# Exploring an antibody Fv against a ribosome recycling factor domain

The target was a ribosome recycling factor domain-containing protein from Pseudomonadota.

Target sequence: MNDEFDIENIRKRMNGALESVKNDFKSLRTGRASSSILDNITVEVYGSKLPISQCATINIPEPRLITINVWDKENVSAIEKSIQNSGLGINPVTEGNLITSSIT

Starting Fv, numbered sequentially along each chain: VH: QVQLVQSGAEVKKPGASVKVSCKASGYTITTYILHWVRQAPGQGLEWMGETIISTGDDTYNEKFKGKATMTRDTSTSTAYMELSSLRSEDTAVYYCTILYLGKAYENYWGQGTLVTVSS VL: DIVMTQTPLSLSVTPGQPASISCRSSQSYVSSNGINPLEWYLQKPGQSPKLLIYKASNRASGVPDRFSGSGSGTDFTLKISRVEAEDVGVYYCFQKSADSKTFGQGTKLEIK

Predicted complex (target, then binder):
């Protein structure tokens, strides 16, 4: 089993072409974490609005767990706030430079 | 090892357009904030605008809105700035520069591209 | 727009002596997380600019410790504790904000 094959299988189901956008959200609801879930979240850092991937390292150590290792400690609070305000229902927990989020 | 290599010098007549390129090597340009800065002969530095390479979001200095257009080609790690309706006052060296907000805050500059606008 | 005013615009310094360059902004800016995005650059003759100081007071990688930055609000200072011949060039401050970024007019440092 791999996630690429599951995504491809959903896409190749020609039945229900009306719901192609919903297929992207099914991976969120099946509890598989992906760093792309954070792609649209921006943070004001150093005079610019940046995606999280340009100010932190994002890892998926387990299927329902996202870790964000913030490079500059001073940005931790801003990143945590941006995740909380994103409306994705991701609940960040912060310890030092590390932000941990579980997908529910 | 990051290098920014810009296109060669250009001579243009008033009213023409020019497109300056900035190619990054050593890093994927999609991971940086890229700025364009100009310097007229004997003058100081002037910020023109920035692009967040990963999102394509641009912010322009108000002075250059409508004159400068920033674009990017992430497949070739190249950023572009096009200047339209050139005037003699646009004669300058044009720099690209990037800032990586990693652990060490790395900054790199291109060698500059001289654009000369003369009748 | 924010205007950045540098003083002096020109500076002649005997080798081994200190130098100080002031940069004043027309309005204060601090990003939402409290970071002050003010930078200092040196452009040596015939070269592209090089970052010296970021976050008002942090030295960039490879910058000698004789360079220091300080200040807050609208008033910022770059100090060179002991000027060397290789320090000649034009120094610029650079203020970032979410909507705009502005250089000072530059300070030319020469050795006398």
């Amino acid at each position: 089993m791999n996630d690429e094959f599951d995504i491809e299988n959903i896409r190749k189901r020609m039945n229900g072409a009306l719901e192609s956008v919903k297929n992207d959200f099914k991976s969120l609801r099946t509890g598989r974490a992906s760093s792309s879930i954070l792609d649209n979240i921006t943070v004001e850092v150093y005079g610019s609005k940046l995606p999280i991937s340009q100010c932190a390292t994002i890892n998926i150590p387990e299927p329902r767990l996202i870790t964000i290792n913030v490079w500059d400690k001073e940005n931790v609070s801003a990143i945590e706030k941006s995740i909380q305000n994103s409306g994705l229902g991701i609940n960040p927990v912060t310890e030092g430079n590390l932000i941990t989020s579980s997908i529910t | 090892q990051v290098q920014l290599v810009q296109s060669g010098a250009e001579v243009k007549k008033p009213g023409a357009s020019v497109k300056v390129s900035c190619k990054a090597s050593g890093y994927t340009i999609t991971t940086y904030i890229l700025h364009w800065v100009r310097q007229a002969p004997g003058q100081g530095l002037e910020w023109m605008g920035e692009t967040i390479i990963s999102t394509g979001d641009d912010t322009y200095n108000e002075k250059f809105k409508g004159k400068a257009t920033m674009t990017r080609d992430t497949s070739t790690s190249t950023a572009y700035m096009e200047l339209s309706s050139l005037r003699s006052e646009d004669t300058a060296v044009y720099y690209c520069t990037i800032l990586y907000l990693g652990k060490a805050y790395e900054n790199y500059w291109g060698q500059g591209t001289l654009v000369t606008v003369s009748s | 727009d924010i205007v950045m005013t540098q003083t002096p615009l020109s500076l002649s310094v005997t080798p081994g002596q200190p130098a100080s360059i002031s940069c004043r902004s027309s309005q204060s800016y601090v990003s939402s997380n409290g970071i002050n995005p003010l930078e200092w650059y040196l452009q040596k003759p015939g070269q592209s600019p090089k970052l010296l100081i970021y976050k008002a007071s942090n030295r960039a990688s490879g910058v000698p410790d004789r360079f220091s930055g300080s200040g807050s609000g609208t008033d910022f200072t770059l100090k060179i504790s002991r000027v060397e011949a290789e320090d000649v060039g034009v120094y610029y401050c650079f203020q970032k904000s979410a909507d705009s970024k502005t250089f000072g007019q530059g300070t030319k440092l020469e050795i006398k």

All structures and binding effects described here were computed, not measured.

## Round 1: VL p.Lys101Leu

In the VL p.Lys101Leu variant, predicted recognition was poorer than in the starting design, which remained the current lead. The CDR-L3 lysine had hydrogen-bonded to the backbone of target Gly47. A leucine side chain cannot do that, a plausible cause, although the variant could not be placed reliably.

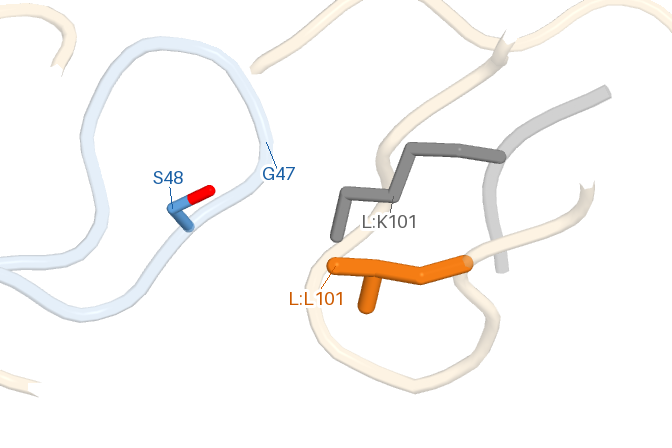
VL p.Lys101Leu beside target Gly47 and Ser48, with the old side chain gray, the new one orange and target residues blue. The close-ups each come from a single predicted structure, whose polar contacts are dashed; only those that persist from model to model count as bonds in the text.

## Round 2: VH p.Ser54Arg / VL p.Glu39Ile

Given VH p.Ser54Arg / VL p.Glu39Ile, binding was expected to fall short of the current lead. VH Ser54 had hydrogen-bonded to target Gln54, and VL Glu39 to target Tyr46. Bulky arginine or nonpolar isoleucine might have disrupted these bonds, but no dependable model emerged.

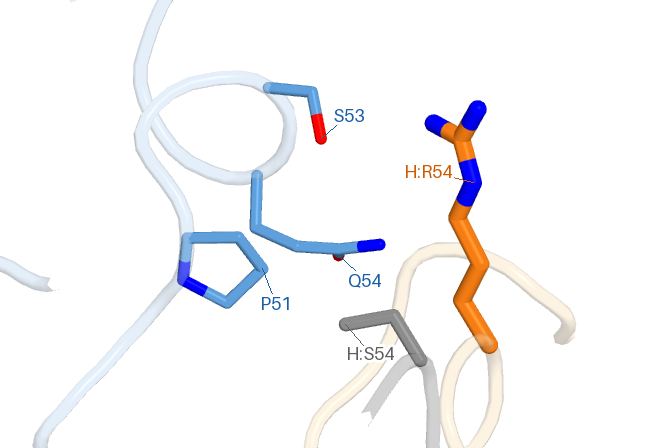
VH p.Ser54Arg near target Pro51, Ser53 and Gln54.

## Round 3: VH p.Ala104Gly

VH p.Ala104Gly improved predicted binding and became the current lead. Neither residue at this CDR-H3 position touched the target steadily. Nearby, however, VH Leu101 gained packing against target Trp71, while VL Ile35 left target Tyr46. Glycine's backbone freedom may have let the loop settle more favorably.

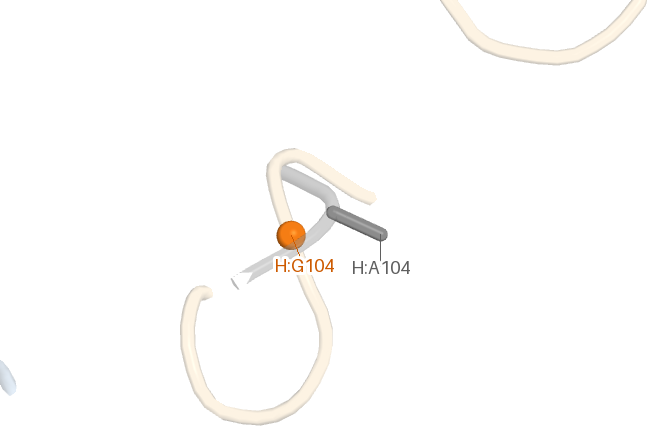
VH p.Ala104Gly, with no target residue close enough to draw.

## Round 4: VH p.Tyr32Phe / VH p.Leu101Phe

With VH p.Tyr32Phe / VH p.Leu101Phe, modelled recognition was poorer than in the current lead. VH Phe101 kept target Tyr46 but exchanged target Trp71 for Leu50 and Gln54. VH Phe32 lost the tyrosine's faint touch on target Gln54. Leaving target Trp71 may have mattered, though neither replacement was tested alone.

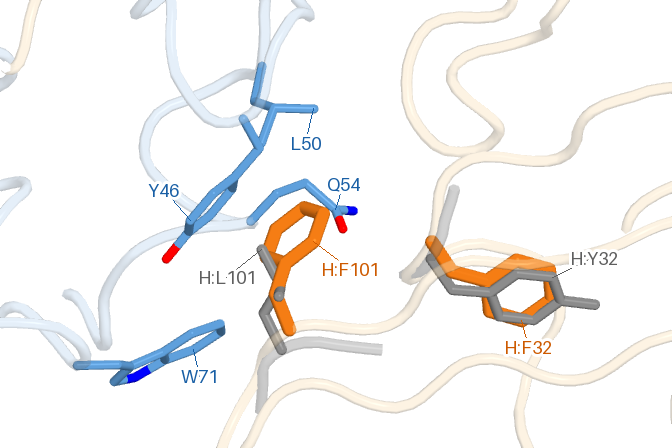
VH p.Tyr32Phe / VH p.Leu101Phe among target Tyr46, Leu50, Gln54 and Trp71.

## Round 5: VL p.Ile35Tyr

The VL p.Ile35Tyr variant was expected to trail the current lead. The CDR-L1 isoleucine had rested against target Glu74; tyrosine instead met target Tyr46 and hydrogen-bonded to its backbone. VL Pro37 and VL Lys96 lost their packing there, suggesting that the larger ring displaced useful neighbors.

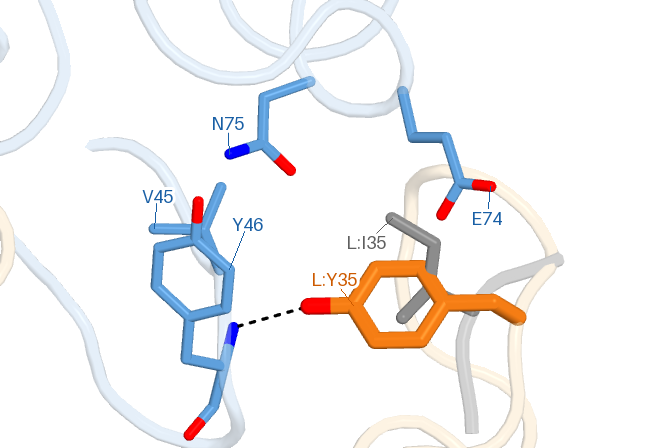
VL p.Ile35Tyr with target Val45, Tyr46, Glu74 and Asn75.

## Round 6: VH p.Leu101Tyr / VH p.Gly102Asn

VH p.Leu101Tyr / VH p.Gly102Asn weakened computed binding relative to the current lead. VH Tyr101 lay against target Tyr46 and Leu50, giving up Trp71, which VH Asn102 only grazed, as glycine had. The echo of round 4 suggested that leucine fitted better than an aromatic ring, though the replacements again came paired.

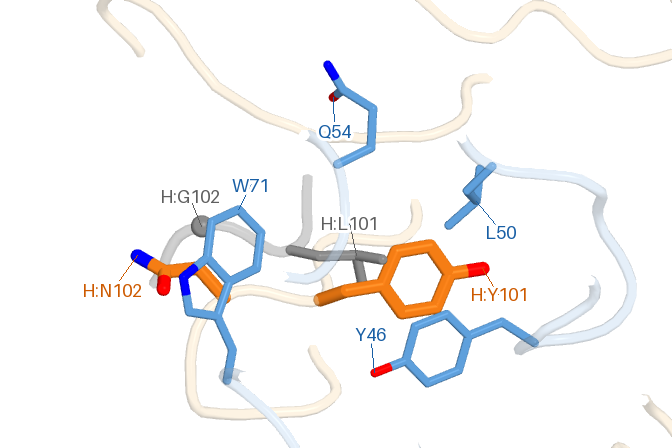
VH p.Leu101Tyr / VH p.Gly102Asn among target Tyr46, Leu50, Gln54 and Trp71.

## Round 7: VL p.Asn33Gln / VL p.Lys101Asp

In the VL p.Asn33Gln / VL p.Lys101Asp variant, predicted recognition was far poorer than in the current lead. VL Asn33 and VL Lys101 had hydrogen-bonded to the target backbone at Glu74 and Gly47, respectively. Glutamine adds length, while aspartate reverses the charge and removes a donor. Either could have hurt, and the binding arrangement was uncertain.

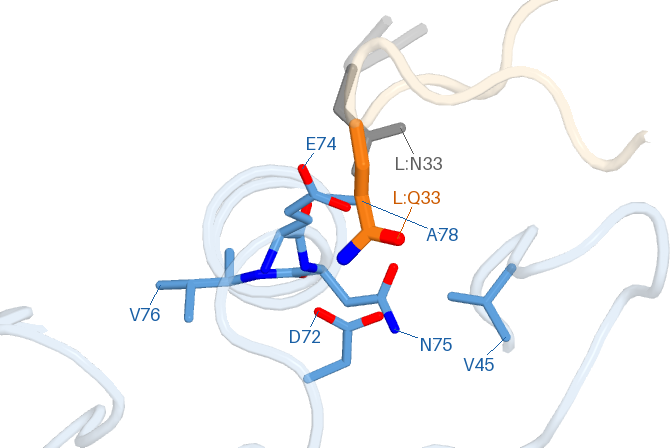
VL p.Asn33Gln, laid onto the earlier pose, near target Val45, Asp72, Glu74 and Asn75.

## Round 8: VH p.Glu50Thr

Given VH p.Glu50Thr, binding was expected to fall far below the current lead. The CDR-H2 glutamate had hydrogen-bonded to target Ser48. Shorter, uncharged threonine probably could not reach that partner, although no trustworthy structure was available to confirm it.

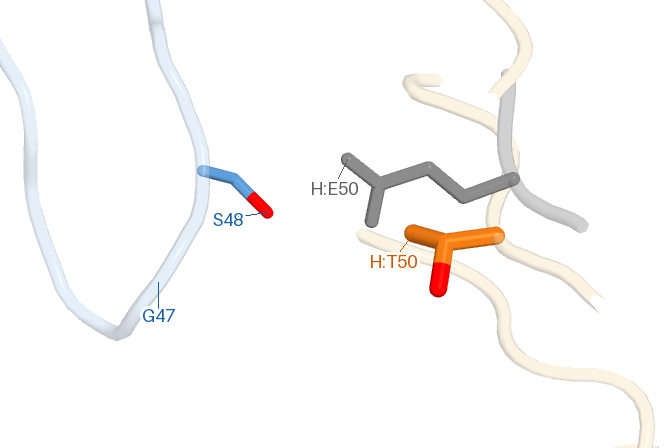
VH p.Glu50Thr beside target Gly47 and Ser48.

## Round 9: VH p.Ser54Thr / VH p.Tyr105Trp

With VH p.Ser54Thr / VH p.Tyr105Trp, modelled binding deteriorated versus the current lead. Threonine preserved the bond to target Gln54, but tryptophan abandoned the tyrosine's packing on target Tyr46. Despite new contacts elsewhere, VH Leu101 left target Trp71 and VL Lys55 lost its salt bridge to target Asp72. The bigger ring may have unsettled CDR-H3.

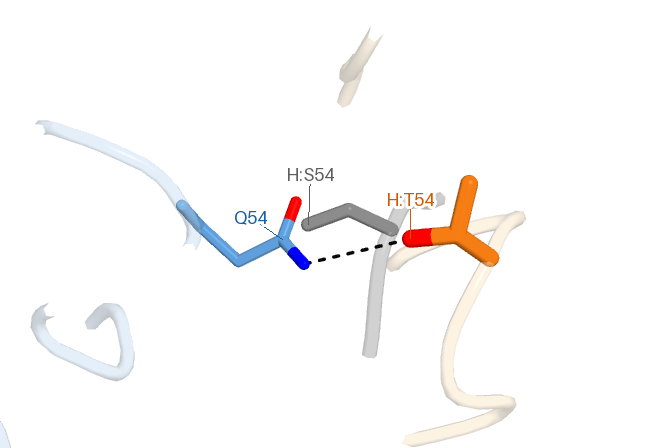
VH p.Ser54Thr beside target Gln54, with the old binder laid onto the new pose.

## Round 10: VH p.Thr31Ser / VH p.Tyr105Arg

For VH p.Thr31Ser / VH p.Tyr105Arg, computed recognition was poorer than in the current lead. The binder shifted, and VH Ser31 made a backbone hydrogen bond to target Ser53. Arginine found no steady partner, so losing the aromatic contact with target Tyr46 may have outweighed that gain.

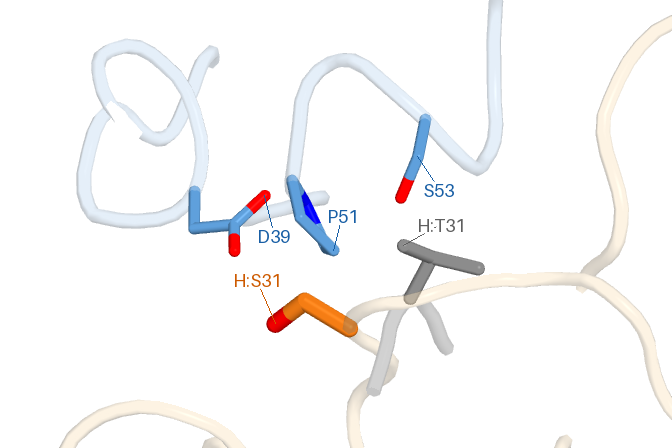
VH p.Thr31Ser near target Asp39, Pro51 and Ser53, with the old binder laid onto the new pose.

## Round 11: VL p.Ala98Ser

The VL p.Ala98Ser variant was expected to bind less well than the current lead. Both residues at this CDR-L3 position sat against target Glu44, so the contacts did not explain the decline.

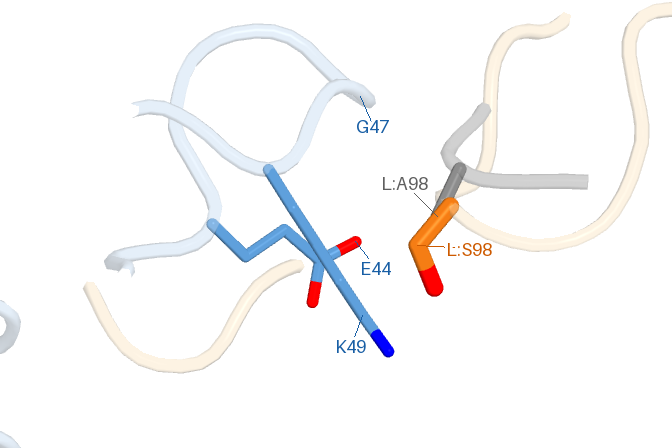
VL p.Ala98Ser near target Glu44, Gly47 and Lys49.

## Round 12: VL p.Lys101Arg

VL p.Lys101Arg lowered predicted binding relative to the current lead. Arginine retained the bond to the backbone of target Gly47 and added one to target Ser48, but VH Glu50 lost its own bond to that serine. The new interaction may have displaced a more valuable one.

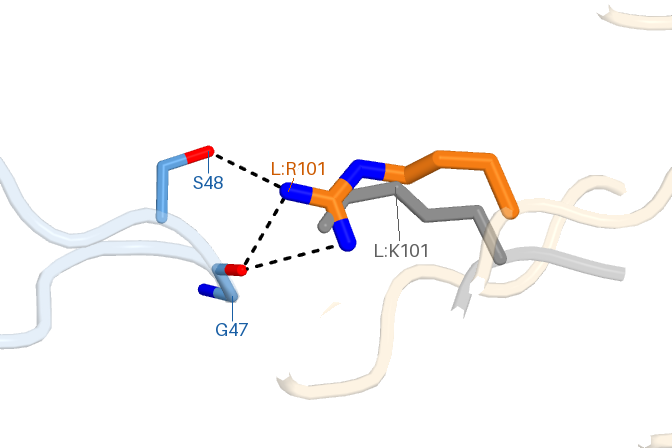
VL p.Lys101Arg beside target Gly47 and Ser48.

## Round 13: VH p.Thr31Asn / VL p.Ala98Leu

In the VH p.Thr31Asn / VL p.Ala98Leu variant, predicted recognition improved, and both replacements joined the current lead. VH Asn31 merely brushed target Gln54, as threonine had. VL Leu98 reached beyond target Glu44 to Ser48 and Lys49.

In CDR-L1, VL Tyr29 gained packing on target Gly47, while VL Ser31 met target Val45 and hydrogen-bonded to the backbone of target Tyr46. VL Asn33's bond to target Glu74 and VL Lys96's packing on target Tyr46 were lost. Leucine's larger nonpolar surface was a plausible source of the improvement, but it was never tested alone.

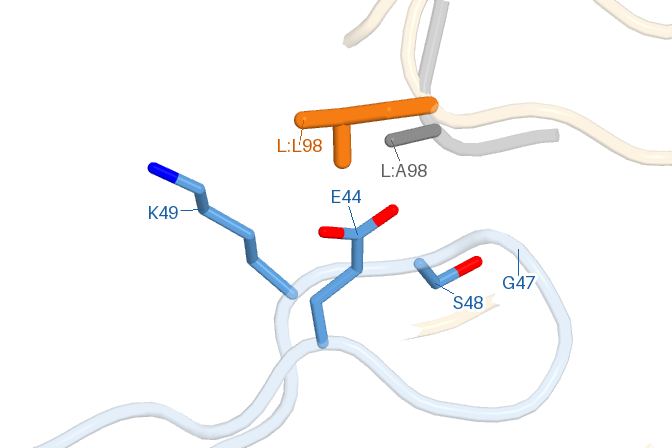
VL p.Ala98Leu with target Glu44, Gly47, Ser48 and Lys49.

## Round 14: VL p.Ser32Ala

Given VL p.Ser32Ala, the design was expected to bind less well than the current lead. Alanine kept packing and a backbone hydrogen bond with target Glu44 but lacked the hydroxyl that had bonded to that residue's backbone. CDR-L1 neighbors also lost packing on target Val45 and Gly47, suggesting that serine helped seat the loop.

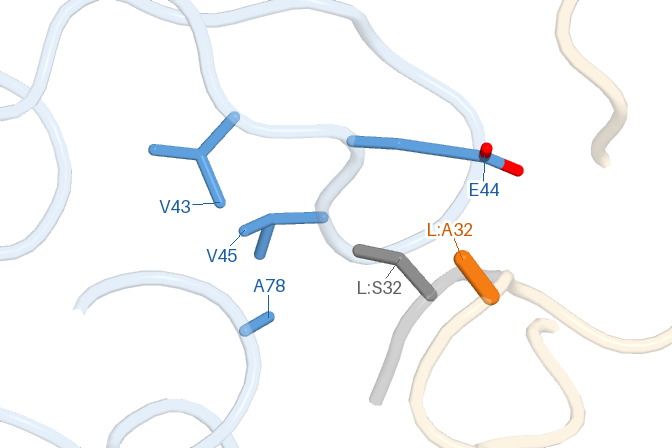
VL p.Ser32Ala near target Val43, Glu44, Val45 and Ala78.

## Round 15: VL p.Ser97Thr

VL p.Ser97Thr reduced computed binding versus the current lead. Both residues only skimmed target Gly47, yet VL Tyr29 and VL Ser31 lost the contacts gained in round 13. The extra methyl in CDR-L3 may have nudged CDR-L1 aside.

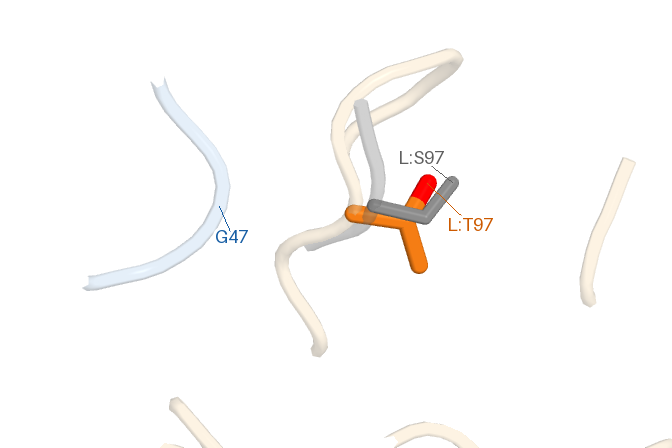
VL p.Ser97Thr beside target Gly47.

## Round 16: VL p.Asn58Arg / VL p.Lys96Leu

With VL p.Asn58Arg / VL p.Lys96Leu, modelled recognition was poorer than in the current lead. VL Arg58 formed a new salt bridge to target Glu74, while VL Leu96 traded a hydrogen bond to the backbone of target Tyr46 for packing. VL Ser31 also lost its bond to the backbone of target Gly47. Those bonds may have been worth more than the additions.

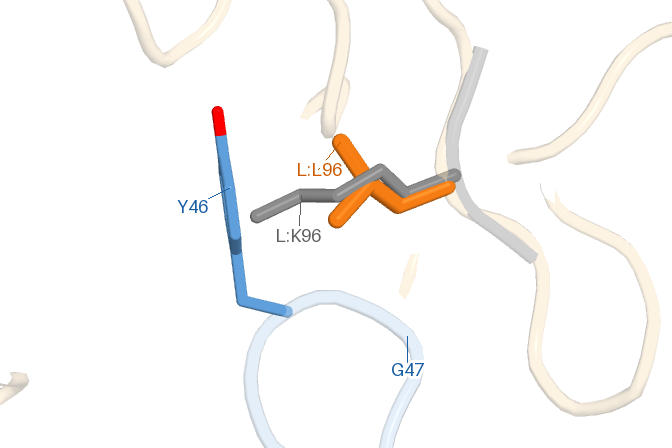
VL p.Lys96Leu near target Tyr46 and Gly47, with the old binder laid onto the new pose.

## Round 17: VH p.Tyr32Leu

The VH p.Tyr32Leu variant was expected to fall far short of the current lead. Either residue made only glancing contact with target Gln54. Although contacts formed elsewhere, VH Leu101 left target Trp71 and CDR-L1 lost packing on target Val45 and Gly47. The CDR-H1 tyrosine may therefore have supported the surrounding loops.

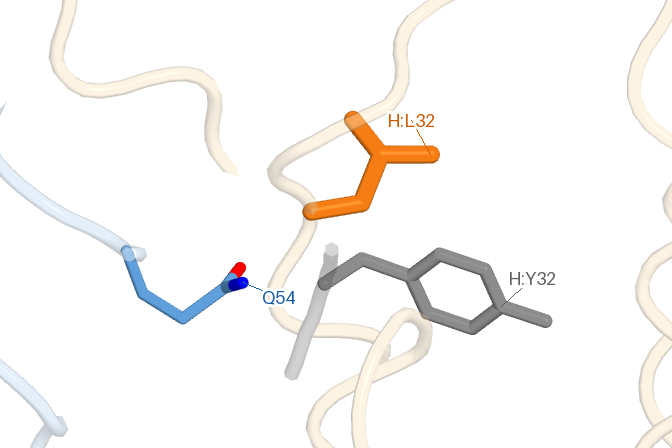
VH p.Tyr32Leu beside target Gln54.

## The final design

The best design came from round 13 and carried VH p.Thr31Asn / VH p.Ala104Gly / VL p.Ala98Leu. It was predicted to bind far better than the start, with moderate confidence in the modelled interface.

Final sequence: VH: QVQLVQSGAEVKKPGASVKVSCKASGYTITNYILHWVRQAPGQGLEWMGETIISTGDDTYNEKFKGKATMTRDTSTSTAYMELSSLRSEDTAVYYCTILYLGKGYENYWGQGTLVTVSS VL: DIVMTQTPLSLSVTPGQPASISCRSSQSYVSSNGINPLEWYLQKPGQSPKLLIYKASNRASGVPDRFSGSGSGTDFTLKISRVEAEDVGVYYCFQKSLDSKTFGQGTKLEIK

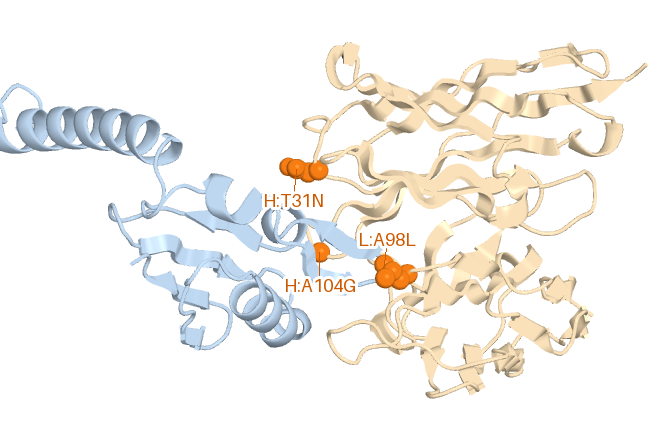
The final complex, with the target pale blue, the binder pale orange and side chains that differ from the start as orange spheres.

## What this target wants

The predictions favored a polar grip on the target stretch from Glu44 to Ser48. VH Glu50 supplied a long acceptor for target Ser48, while the hydroxyls of VL Ser31 and VL Ser32 and the amines of VL Lys96 and VL Lys101 engaged the target backbone. Further out, VH Ser54 bonded to target Gln54, and positive VL Lys55 paired with target Asp72 and Glu74.

For packing, they favored aliphatic VH Leu101 spanning target Tyr46 and Trp71, aromatic VH Tyr105 against target Tyr46, and VL Leu98 across target Glu44, Ser48 and Lys49. VH Ile33 and VH Ile52, never varied, covered target Leu50. Flexible VH Gly104, aromatic VH Tyr32 and small VL Ser97 appeared to help indirectly.

The predictions discouraged removing those hydrogen-bonding groups, crowding target Tyr46 with larger rings, and adding a contact at the expense of the bond to target Ser48 or the packing on target Trp71.